# Reshaping a minibinder against an SRPBCC family protein

The target is an SRPBCC family protein from Gordonia, or possibly one domain of it.

Target sequence: MRWNELRSVGDEFFAHAPVRTTVDIEVPVTPDRLWQSLAADDAVLSWSPLVTGTTWRGDRGVGAVRTVTIARALSVREVFYRWDEDSRMTFAAEATTGPGIRAFAEDYVITARPDGAALSWTVALDLPAGARLLGTPASLALRPAISSLARGLRAQLTR

Starting binder sequence: DDVDFEDYFDPDAARDDVRSLEDEELREGLKRFFRILVEAVPLDDGDPDSHTARSARRFFNRVFN

Predicted starting complex, target first:
């Protein structure tokens, strides 16, 4: 597997990405407890069998790097550029082993609720220009994949 | 639960676009990426034979096979 550099993106990407999905869940824990799960060494890995590996480099915070392996087939190196403790983390991926992906980013937003917290999780990616018609089907298939991960996180928090 | 992928795009046009990509590594990378997404659809509701799951697999086969 070869690593390919991705286009560098920031917050504007979430407004304009051709492939985009947002999943919202509510959990019966405080924002800081939800944050601890998002920031955990095994975050995403422990939420679903879809994720088959995670490793972290560097201290938690802006500049933290997480490498995630999906389905034992696709790896992404993620660099966090926002790390607002208990509130919001955002990464843009710098590289992937998936040559069909041109940019990739995720935004996790925590909001306090009277009986817990809510997570709004946006996943955005870009495809090659020659594959323009695949954006909609990618978005449609992405949603249940992210929803499955979010369900696993919620189940973990309700044990 | 009742998503039909073909309601949202033309699968024959999408197949033609994919086939016109001259870079084989790019075509195989796209195929691998979409296979991962399509195979993950049942993880959400646990039903590999739901309308959405079957529609996703049909989309994949028409575009990439």
């Amino acid at each position: 597997m070869r690593w390919n550099e991705l286009r560098s993106v920031g917050d504007e990407f979430f407004a304009h990405a051709p492939v985009r999905t947002t999943v919202d869940i509510e959990v019966p824990v405080t924002p800081d407890r939800l944050w601890q799960s998002l920031a955990a060494d095994d975050a995403v890995l422990s939420w679903s069998p879809l994720v088959t590996g995670t490793t972290w480099r560097g201290d938690r915070g802006v500049g933290a790097v997480r490498t995630v392996t999906i389905a034992r087939a696709l790896s992404v190196r993620e660099v966090f550029y926002r790390w607002d403790e208990d509130s919001r983390m955002t990464f843009a991926a710098e590289a992937t082993t998936g040559p069909g992906i041109r940019a990739f980013a995720e935004d996790y937003v925590i909001t306090a609720r009277p009986d817990g917290a809510a997570l709004s999780w946006t996943v955005a990616l870009d495809l090659p220009a020659g594959a323009r018609l695949l954006g909609t089907p990618a978005s449609l298939a992405l949603r249940p994949a992210i929803s499955s991960l979010a369900r696993g996180l919620r189940a973990q928090l309700t044990r | 639960d009742d998503v039909d992928f073909e309601d949202y795009f033309d699968p024959d046009a999408a197949r033609d676009d994919v086939r016109s990509l001259e870079d084989e590594e790019l075509r195989e990378g796209l195929k691998r990426f979409f296979r991962i997404l399509v195979e993950a659809v049942p993880l959400d509701d646990g039903d590999p034979d739901s309308h959405t799951a079957r529609s996703a697999r049909r989309f994949f086969n028409r575009v990439f096979n």

All structures and binding effects described here are computed predictions, not experimental measurements.

## Step 1: p.Glu25Arg+p.Asp44Ala

With p.Glu25Arg+p.Asp44Ala, the binder is predicted to bind more weakly than the starting sequence, which remains the working design.

Both swaps lie in the binder's second helix. Glu25 forms a salt bridge with target Arg2, whereas Arg25 sets a like charge beside it and hydrogen-bonds to target Asn4. Ala44 still touches target Pro144 but gives up the aspartate's polar links to target Ser147 and Arg151. Binder Tyr8 and Leu43 also lose contacts, so no single cause stands out.

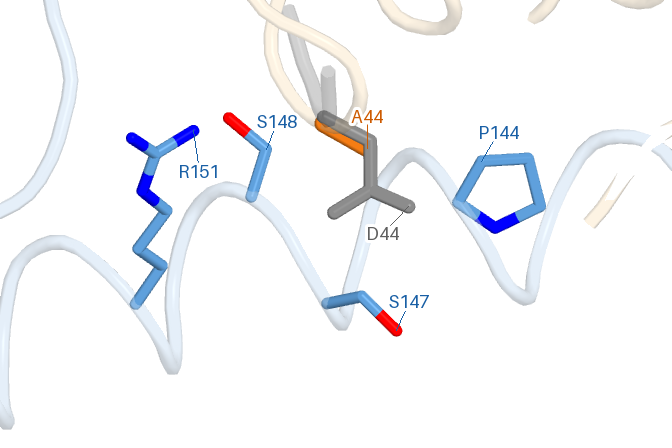
The p.Asp44Ala swap near target Pro144, Ser147 and Arg151, with the old side chain gray, the new one orange and target residues blue. Throughout, dashed lines are the polar contacts of just the one model drawn; the text goes by what most predictions agree on, which may be fewer bonds.

## Step 2: p.Leu26Glu+p.Leu30Ser

The p.Leu26Glu+p.Leu30Ser variant is predicted to perform far worse than the working design and is dropped.

Both second-helix leucines rest against target Pro128, and Leu30 also meets target Gly100. The variant cannot be placed reliably, so its contacts are unknown. Making both side chains polar plausibly removes too much hydrophobic cover from these target loops.

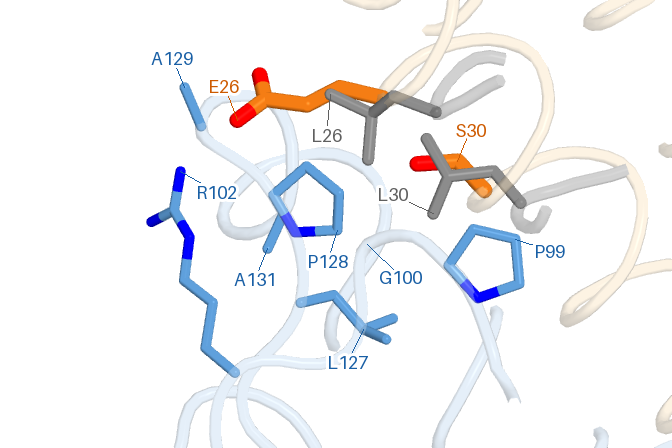
The p.Leu26Glu+p.Leu30Ser swaps near target Gly100, Arg102 and Pro128.

## Step 3: p.Asp17Pro+p.Asp45Phe

Predicted affinity for p.Asp17Pro+p.Asp45Phe is severely compromised, and the working design stands.

Binder Asp17, in the first helix, grazes target Gly130 and Leu133, while Asp45, in the second, just reaches target Arg151. No dependable binding arrangement emerges for the variant. Proline lacks the backbone hydrogen-bond donor that a helix relies on and may distort the binder, though the phenylalanine could also contribute.

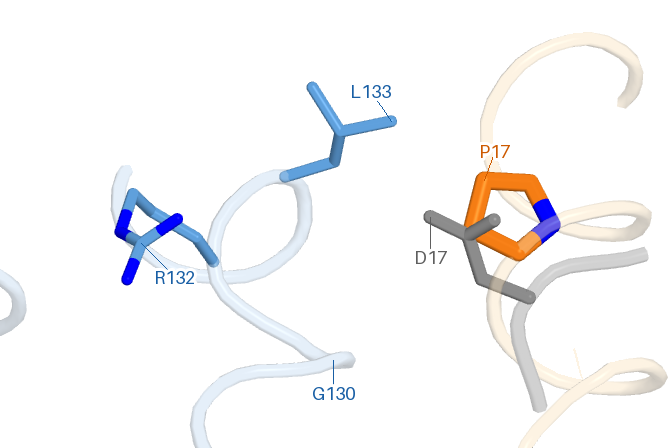
The p.Asp17Pro swap beside target Gly130, Arg132 and Leu133.

## Step 4: p.Ala14Val+p.Asp17Ala+p.Glu25Asp

In the model, p.Ala14Val+p.Asp17Ala+p.Glu25Asp fares much worse than the working design and is set aside.

In the binder's first helix, Val14 presses more closely on target Leu133 and Leu134, while Ala17 stays marginal. Binder Asp25 keeps its negative charge but loses the salt bridge to target Arg2, probably through its shorter reach. Contacts also shift elsewhere, with binder Val3 leaving target Leu140 and binder Leu30 leaving target Pro128. Closer packing at one spot need not improve the whole interface.

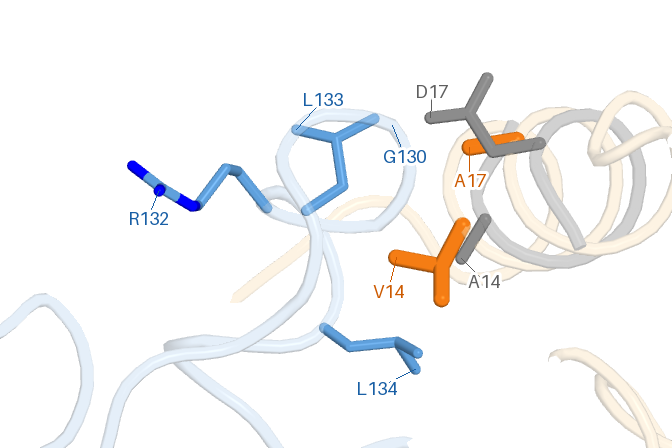
The p.Ala14Val+p.Asp17Ala swaps near target Gly130, Leu133 and Leu134.

## Step 5: p.Ala13Tyr+p.Val18Thr+p.Asp45Glu

Once p.Ala13Tyr+p.Val18Thr+p.Asp45Glu is introduced, the binder is expected to hold the target far more loosely. None of these swaps is kept.

In the binder's first helix, Tyr13 only skims target Leu133, as alanine does, and Thr18 settles against target Leu134. Binder Glu45 loses a faint contact with target Arg151. Elsewhere, binder Asp17 gains hydrogen bonds to the target backbone, while binder Tyr8 and Leu43 lose contacts. This mixed picture does not explain so large a decline.

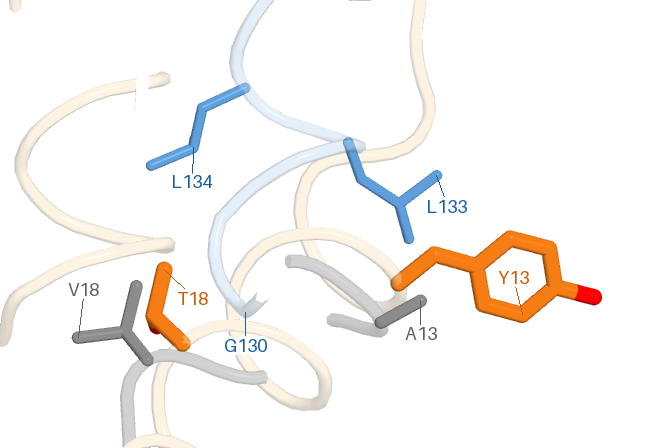
The p.Ala13Tyr+p.Val18Thr swaps beside target Gly130, Leu133 and Leu134.

## Step 6: p.Val18Ile+p.Phe33Met

With p.Val18Ile+p.Phe33Met, computed binding is far weaker, so the working design is unchanged.

Binder Phe33, in the second helix, lies against target Ile101 and Leu125, while binder Val18 only brushes target Leu134. The variant has no trustworthy modelled position. Flexible methionine may be a poor substitute for a rigid aromatic ring, although its effect cannot be separated from that of the isoleucine.

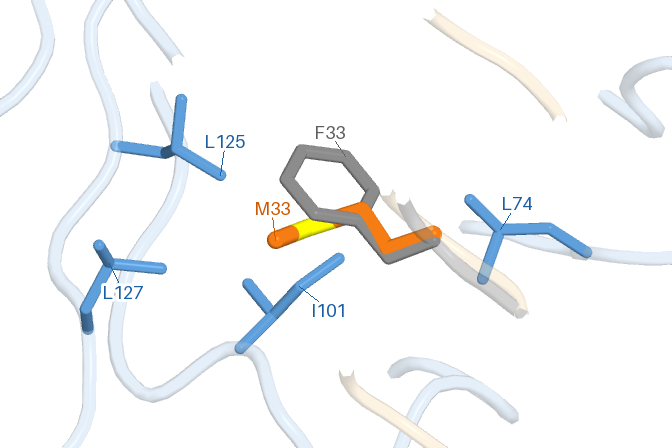
The p.Phe33Met swap among target Leu74, Ile101, Leu125 and Leu127.

## Step 7: p.Asp17Ala+p.Asp44Ala

The p.Asp17Ala+p.Asp44Ala variant is predicted to perform far worse than the working design and is discarded.

Binder Ala17 remains at the fringe of target Gly130 and Leu133. Binder Ala44 keeps the backbone hydrogen bond to target Arg151 but loses the salt bridge and the bond to target Ser147. Its neighbor Leu43 also loses a backbone hydrogen bond to target Ser148. These losses may matter because little is gained in return.

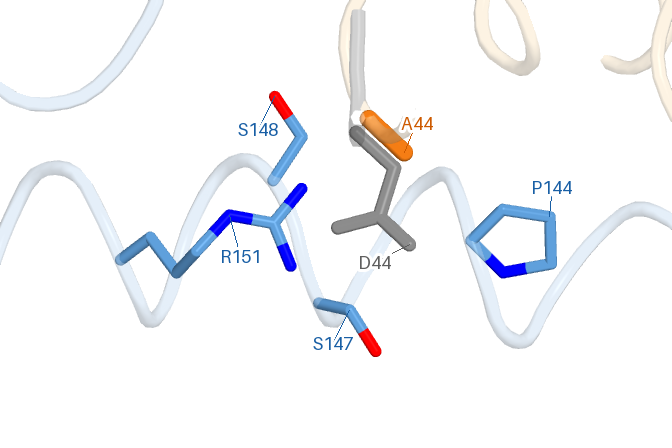
The p.Asp44Ala swap facing target Ser147, Ser148 and Arg151.

## Step 8: p.Phe33Ile+p.Phe64Leu

Computed affinity for p.Phe33Ile+p.Phe64Leu falls sharply, and the working design stays.

The binder loses the ring that meets target Ile101 and Leu125, along with a third-helix ring that lightly touches target Leu134. The resulting complex is too uncertain to read. As in step 6, a hydrophobic replacement for Phe33 accompanies a large loss, suggesting that shape matters, though again a second swap clouds the inference.

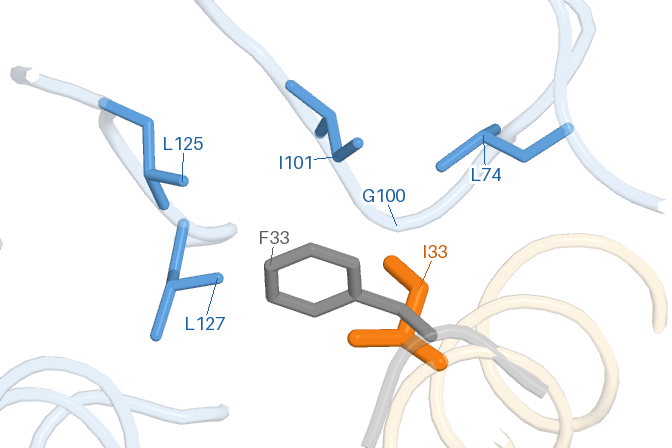
The p.Phe33Ile swap, overlaid on the working design's pose, near target Leu74, Ile101 and Leu125.

## Step 9: p.Phe9Val+p.Asp44Ala

In the model, p.Phe9Val+p.Asp44Ala outperforms the working design and takes its place.

In the binder's opening loop, Val9 retains the contact with target Pro137 and adds target Leu133. The compact branched side chain may fit this nonpolar patch better. Binder Ala44 again gives up the salt bridge to target Arg151 while keeping its backbone bond, but this time no contacts are lost elsewhere. The bridge is dispensable here, which does not show that alanine itself helps.

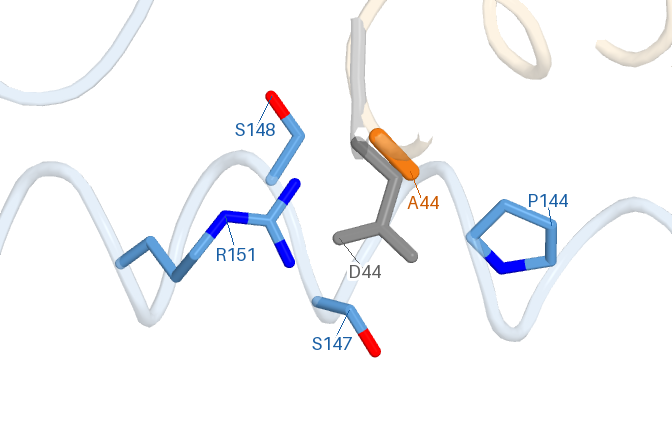
The p.Asp44Ala swap alongside target Pro144, Ser148 and Arg151.

## Step 10: p.Tyr8Leu+p.Phe60Leu

Once p.Tyr8Leu+p.Phe60Leu is in place, predicted binding is much looser. Neither swap is retained.

Binder Tyr8, in the opening loop, spans target Thr136 and Leu140, but the shorter leucine reaches only Leu140. Binder Val41 also parts from target Ala141. Position 60, in the binder's third helix, has no lasting target contact with either side chain, so any effect there is probably indirect.

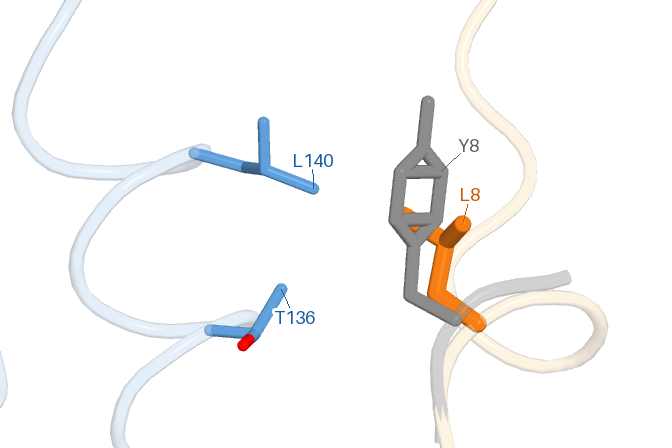
The p.Tyr8Leu swap beside target Thr136 and Leu140.

## Step 11: p.Asp17Gln+p.Glu25Arg+p.Leu26Asp

With p.Asp17Gln+p.Glu25Arg+p.Leu26Asp, the binder is predicted to bind more strongly and becomes the working design.

Longer than aspartate and uncharged, binder Gln17 nestles against target Gly130, Ala131 and Leu133, and hydrogen-bonds to the backbone of target Arg132 and Leu133. Binder Asp26 keeps contact with target Pro128 and adds a salt bridge to target Arg102. Binder Arg25 again trades the bridge to target Arg2 for a hydrogen bond to target Asn4. Together, the new interactions seem to outweigh any repulsion from Arg2.

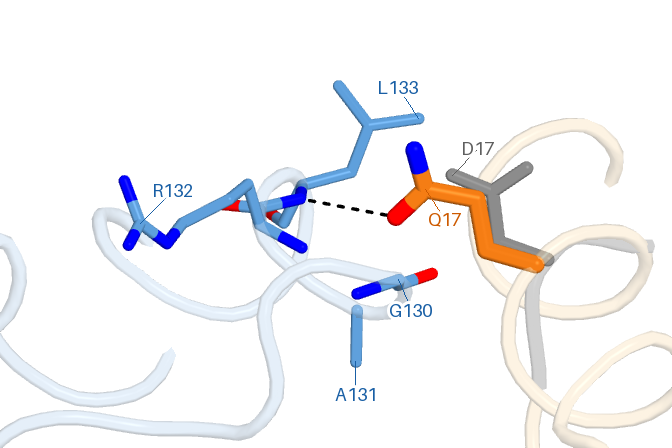
The p.Asp17Gln swap beside target Gly130, Ala131, Arg132 and Leu133.

## Step 12: p.Val3Leu+p.Ala44Lys

The p.Val3Leu+p.Ala44Lys variant is predicted to perform about on par with the working design, which is kept.

In the binder's opening loop, Leu3 touches target Leu140 just as valine does. Binder Lys44 adds contact with target Ser147, and binder Leu43 gains a backbone hydrogen bond to target Ser148. These additions bring no clear benefit, but a positive charge appears tolerable near target Arg151.

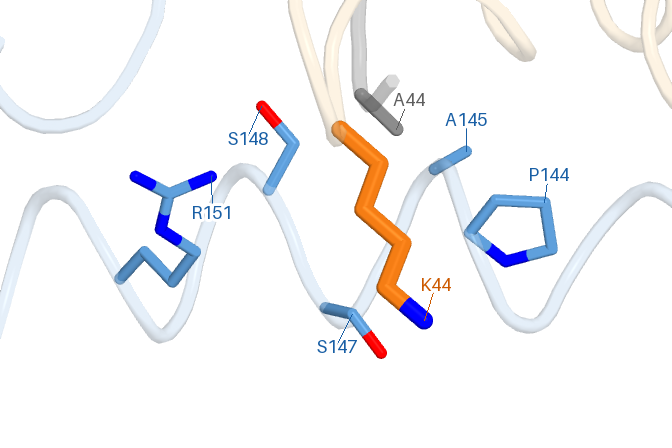
The p.Ala44Lys swap near target Pro144, Ser147 and Arg151.

## Step 13: p.Ala13Tyr+p.Phe34Val

Predicted affinity for p.Ala13Tyr+p.Phe34Val is essentially unaltered, and the swaps are not carried forward.

Binder Phe34, in the second helix, covers target Leu134, Pro137 and Ala138, none of which valine steadily reaches. Binder Gln17 also loses part of its hold. In exchange, binder Tyr13 leans on target Leu133, and the third helix brings Phe60 against target Pro137 and both Val63 and Phe64 against target Leu134. This repacking may compensate for the missing ring.

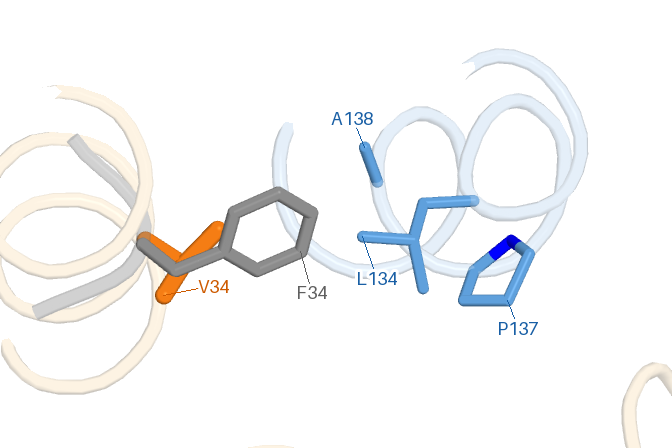
The p.Phe34Val swap near target Leu134, Pro137 and Ala138.

## Step 14: p.Val3Leu+p.Ile36Trp

In the model, p.Val3Leu+p.Ile36Trp does worse than the working design and is dropped.

Binder Ile36, in the second helix, sits against target Ala71 and Leu74. Tryptophan meets target Ile70 instead, and binder Arg32 loses its hydrogen bond to the backbone of target Thr97. Because binder Leu3 keeps its contact and appears tolerated in step 12, the bulky indole is the likelier cause.

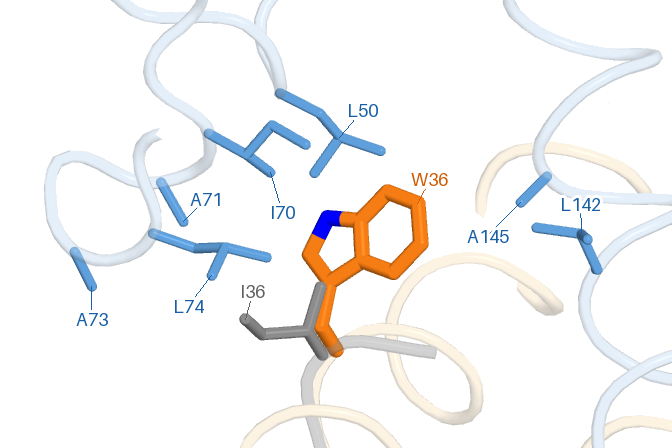
The p.Ile36Trp swap among target Leu50, Ile70, Ala71 and Leu74.

## Step 15: p.Leu21Ile+p.Leu30Arg+p.Arg32Tyr

Once p.Leu21Ile+p.Leu30Arg+p.Arg32Tyr is introduced, the binder is expected to bind far more loosely. The working design stands.

Ile21, in a binder loop, keeps contact with target Gly130 but loses Ala131. Binder Arg30 hydrogen-bonds to the backbone of target Pro128 and Ala129 but abandons target Gly100 and Leu134. Binder Tyr32 bonds to the backbone of target Ala73 instead of Thr97. Together with step 2, this suggests that binder position 30 prefers a nonpolar side chain, though neither step isolates it.

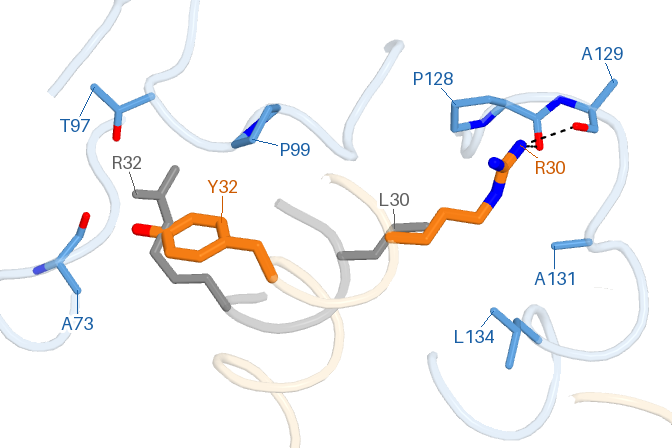
The p.Leu30Arg+p.Arg32Tyr swaps near target Ala73, Thr97, Pro128 and Leu134.

## Step 16: p.Pro42Ala+p.Ala56Leu

With p.Pro42Ala+p.Ala56Leu, computed binding is stronger, and both swaps enter the working design.

From the binder's third helix, Leu56 reaches target Ala141, adding hydrophobic contact where alanine makes no stable one. Binder position 42 stays clear of the target, but removing its proline may steady the second helix. Either swap could account for the gain, which comes despite binder Ile36 losing touch with target Ala71.

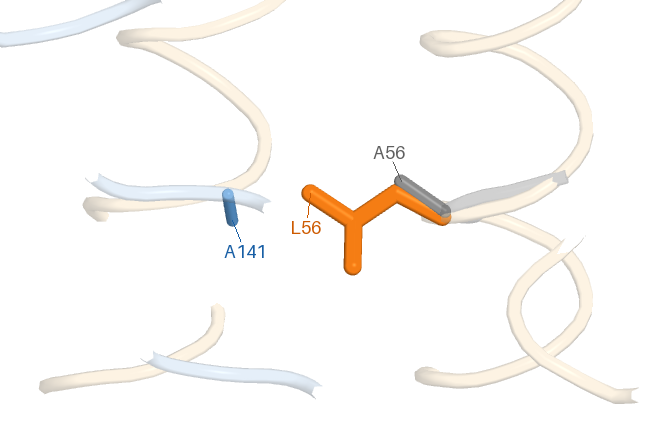
The p.Ala56Leu swap beside target Ala141.

## What this target wants from a binder

The best design overall comes from step 16 and is predicted to bind far better than the starting binder, with a confidently modelled interface. It carries p.Phe9Val+p.Asp17Gln+p.Glu25Arg+p.Leu26Asp+p.Pro42Ala+p.Asp44Ala+p.Ala56Leu.

Final binder sequence: DDVDFEDYVDPDAARDQVRSLEDERDREGLKRFFRILVEAVALADGDPDSHTARSLRRFFNRVFN

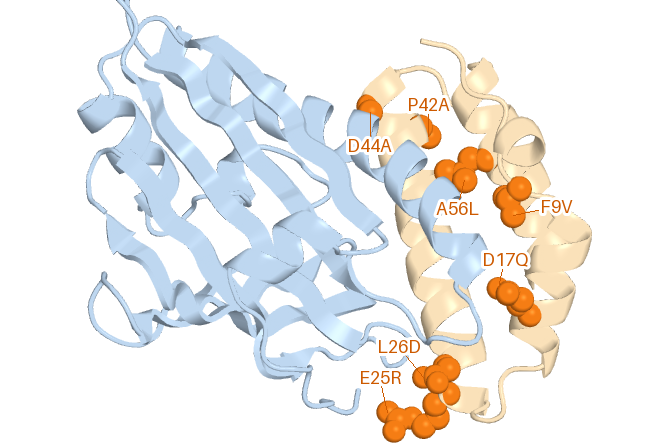
The whole final complex, with the target pale blue, the binder pale orange and side chains that differ from the start as orange spheres.

The predictions favor broad hydrophobic coverage of the target's helical surface from Leu133 to Leu142. The binder supplies it through Val3, Phe5, Tyr8 and Val9 in its opening loop and Phe34, Leu37, Val41, Leu56 and Phe59 in its helices. Alongside, they favor nonpolar binder Leu30 against target Pro128, aromatic binder Phe33 against target Ile101 and Leu125, and moderately sized binder Ile36 against target Leu74.

Polar side chains appear useful where they have partners: binder Gln17 with the target backbone at Arg132 and Leu133, and binder Asp26 with target Arg102. Binder position 44 can do without an acid, and position 34 can lose its ring when other packing fills in.

Because the swaps come in groups, these individual preferences remain inferences. With that limit, the predictions favor avoiding proline at binder position 17, polar or charged residues at 30, loss of the rings at 8 and 33, and a very bulky side chain at 36.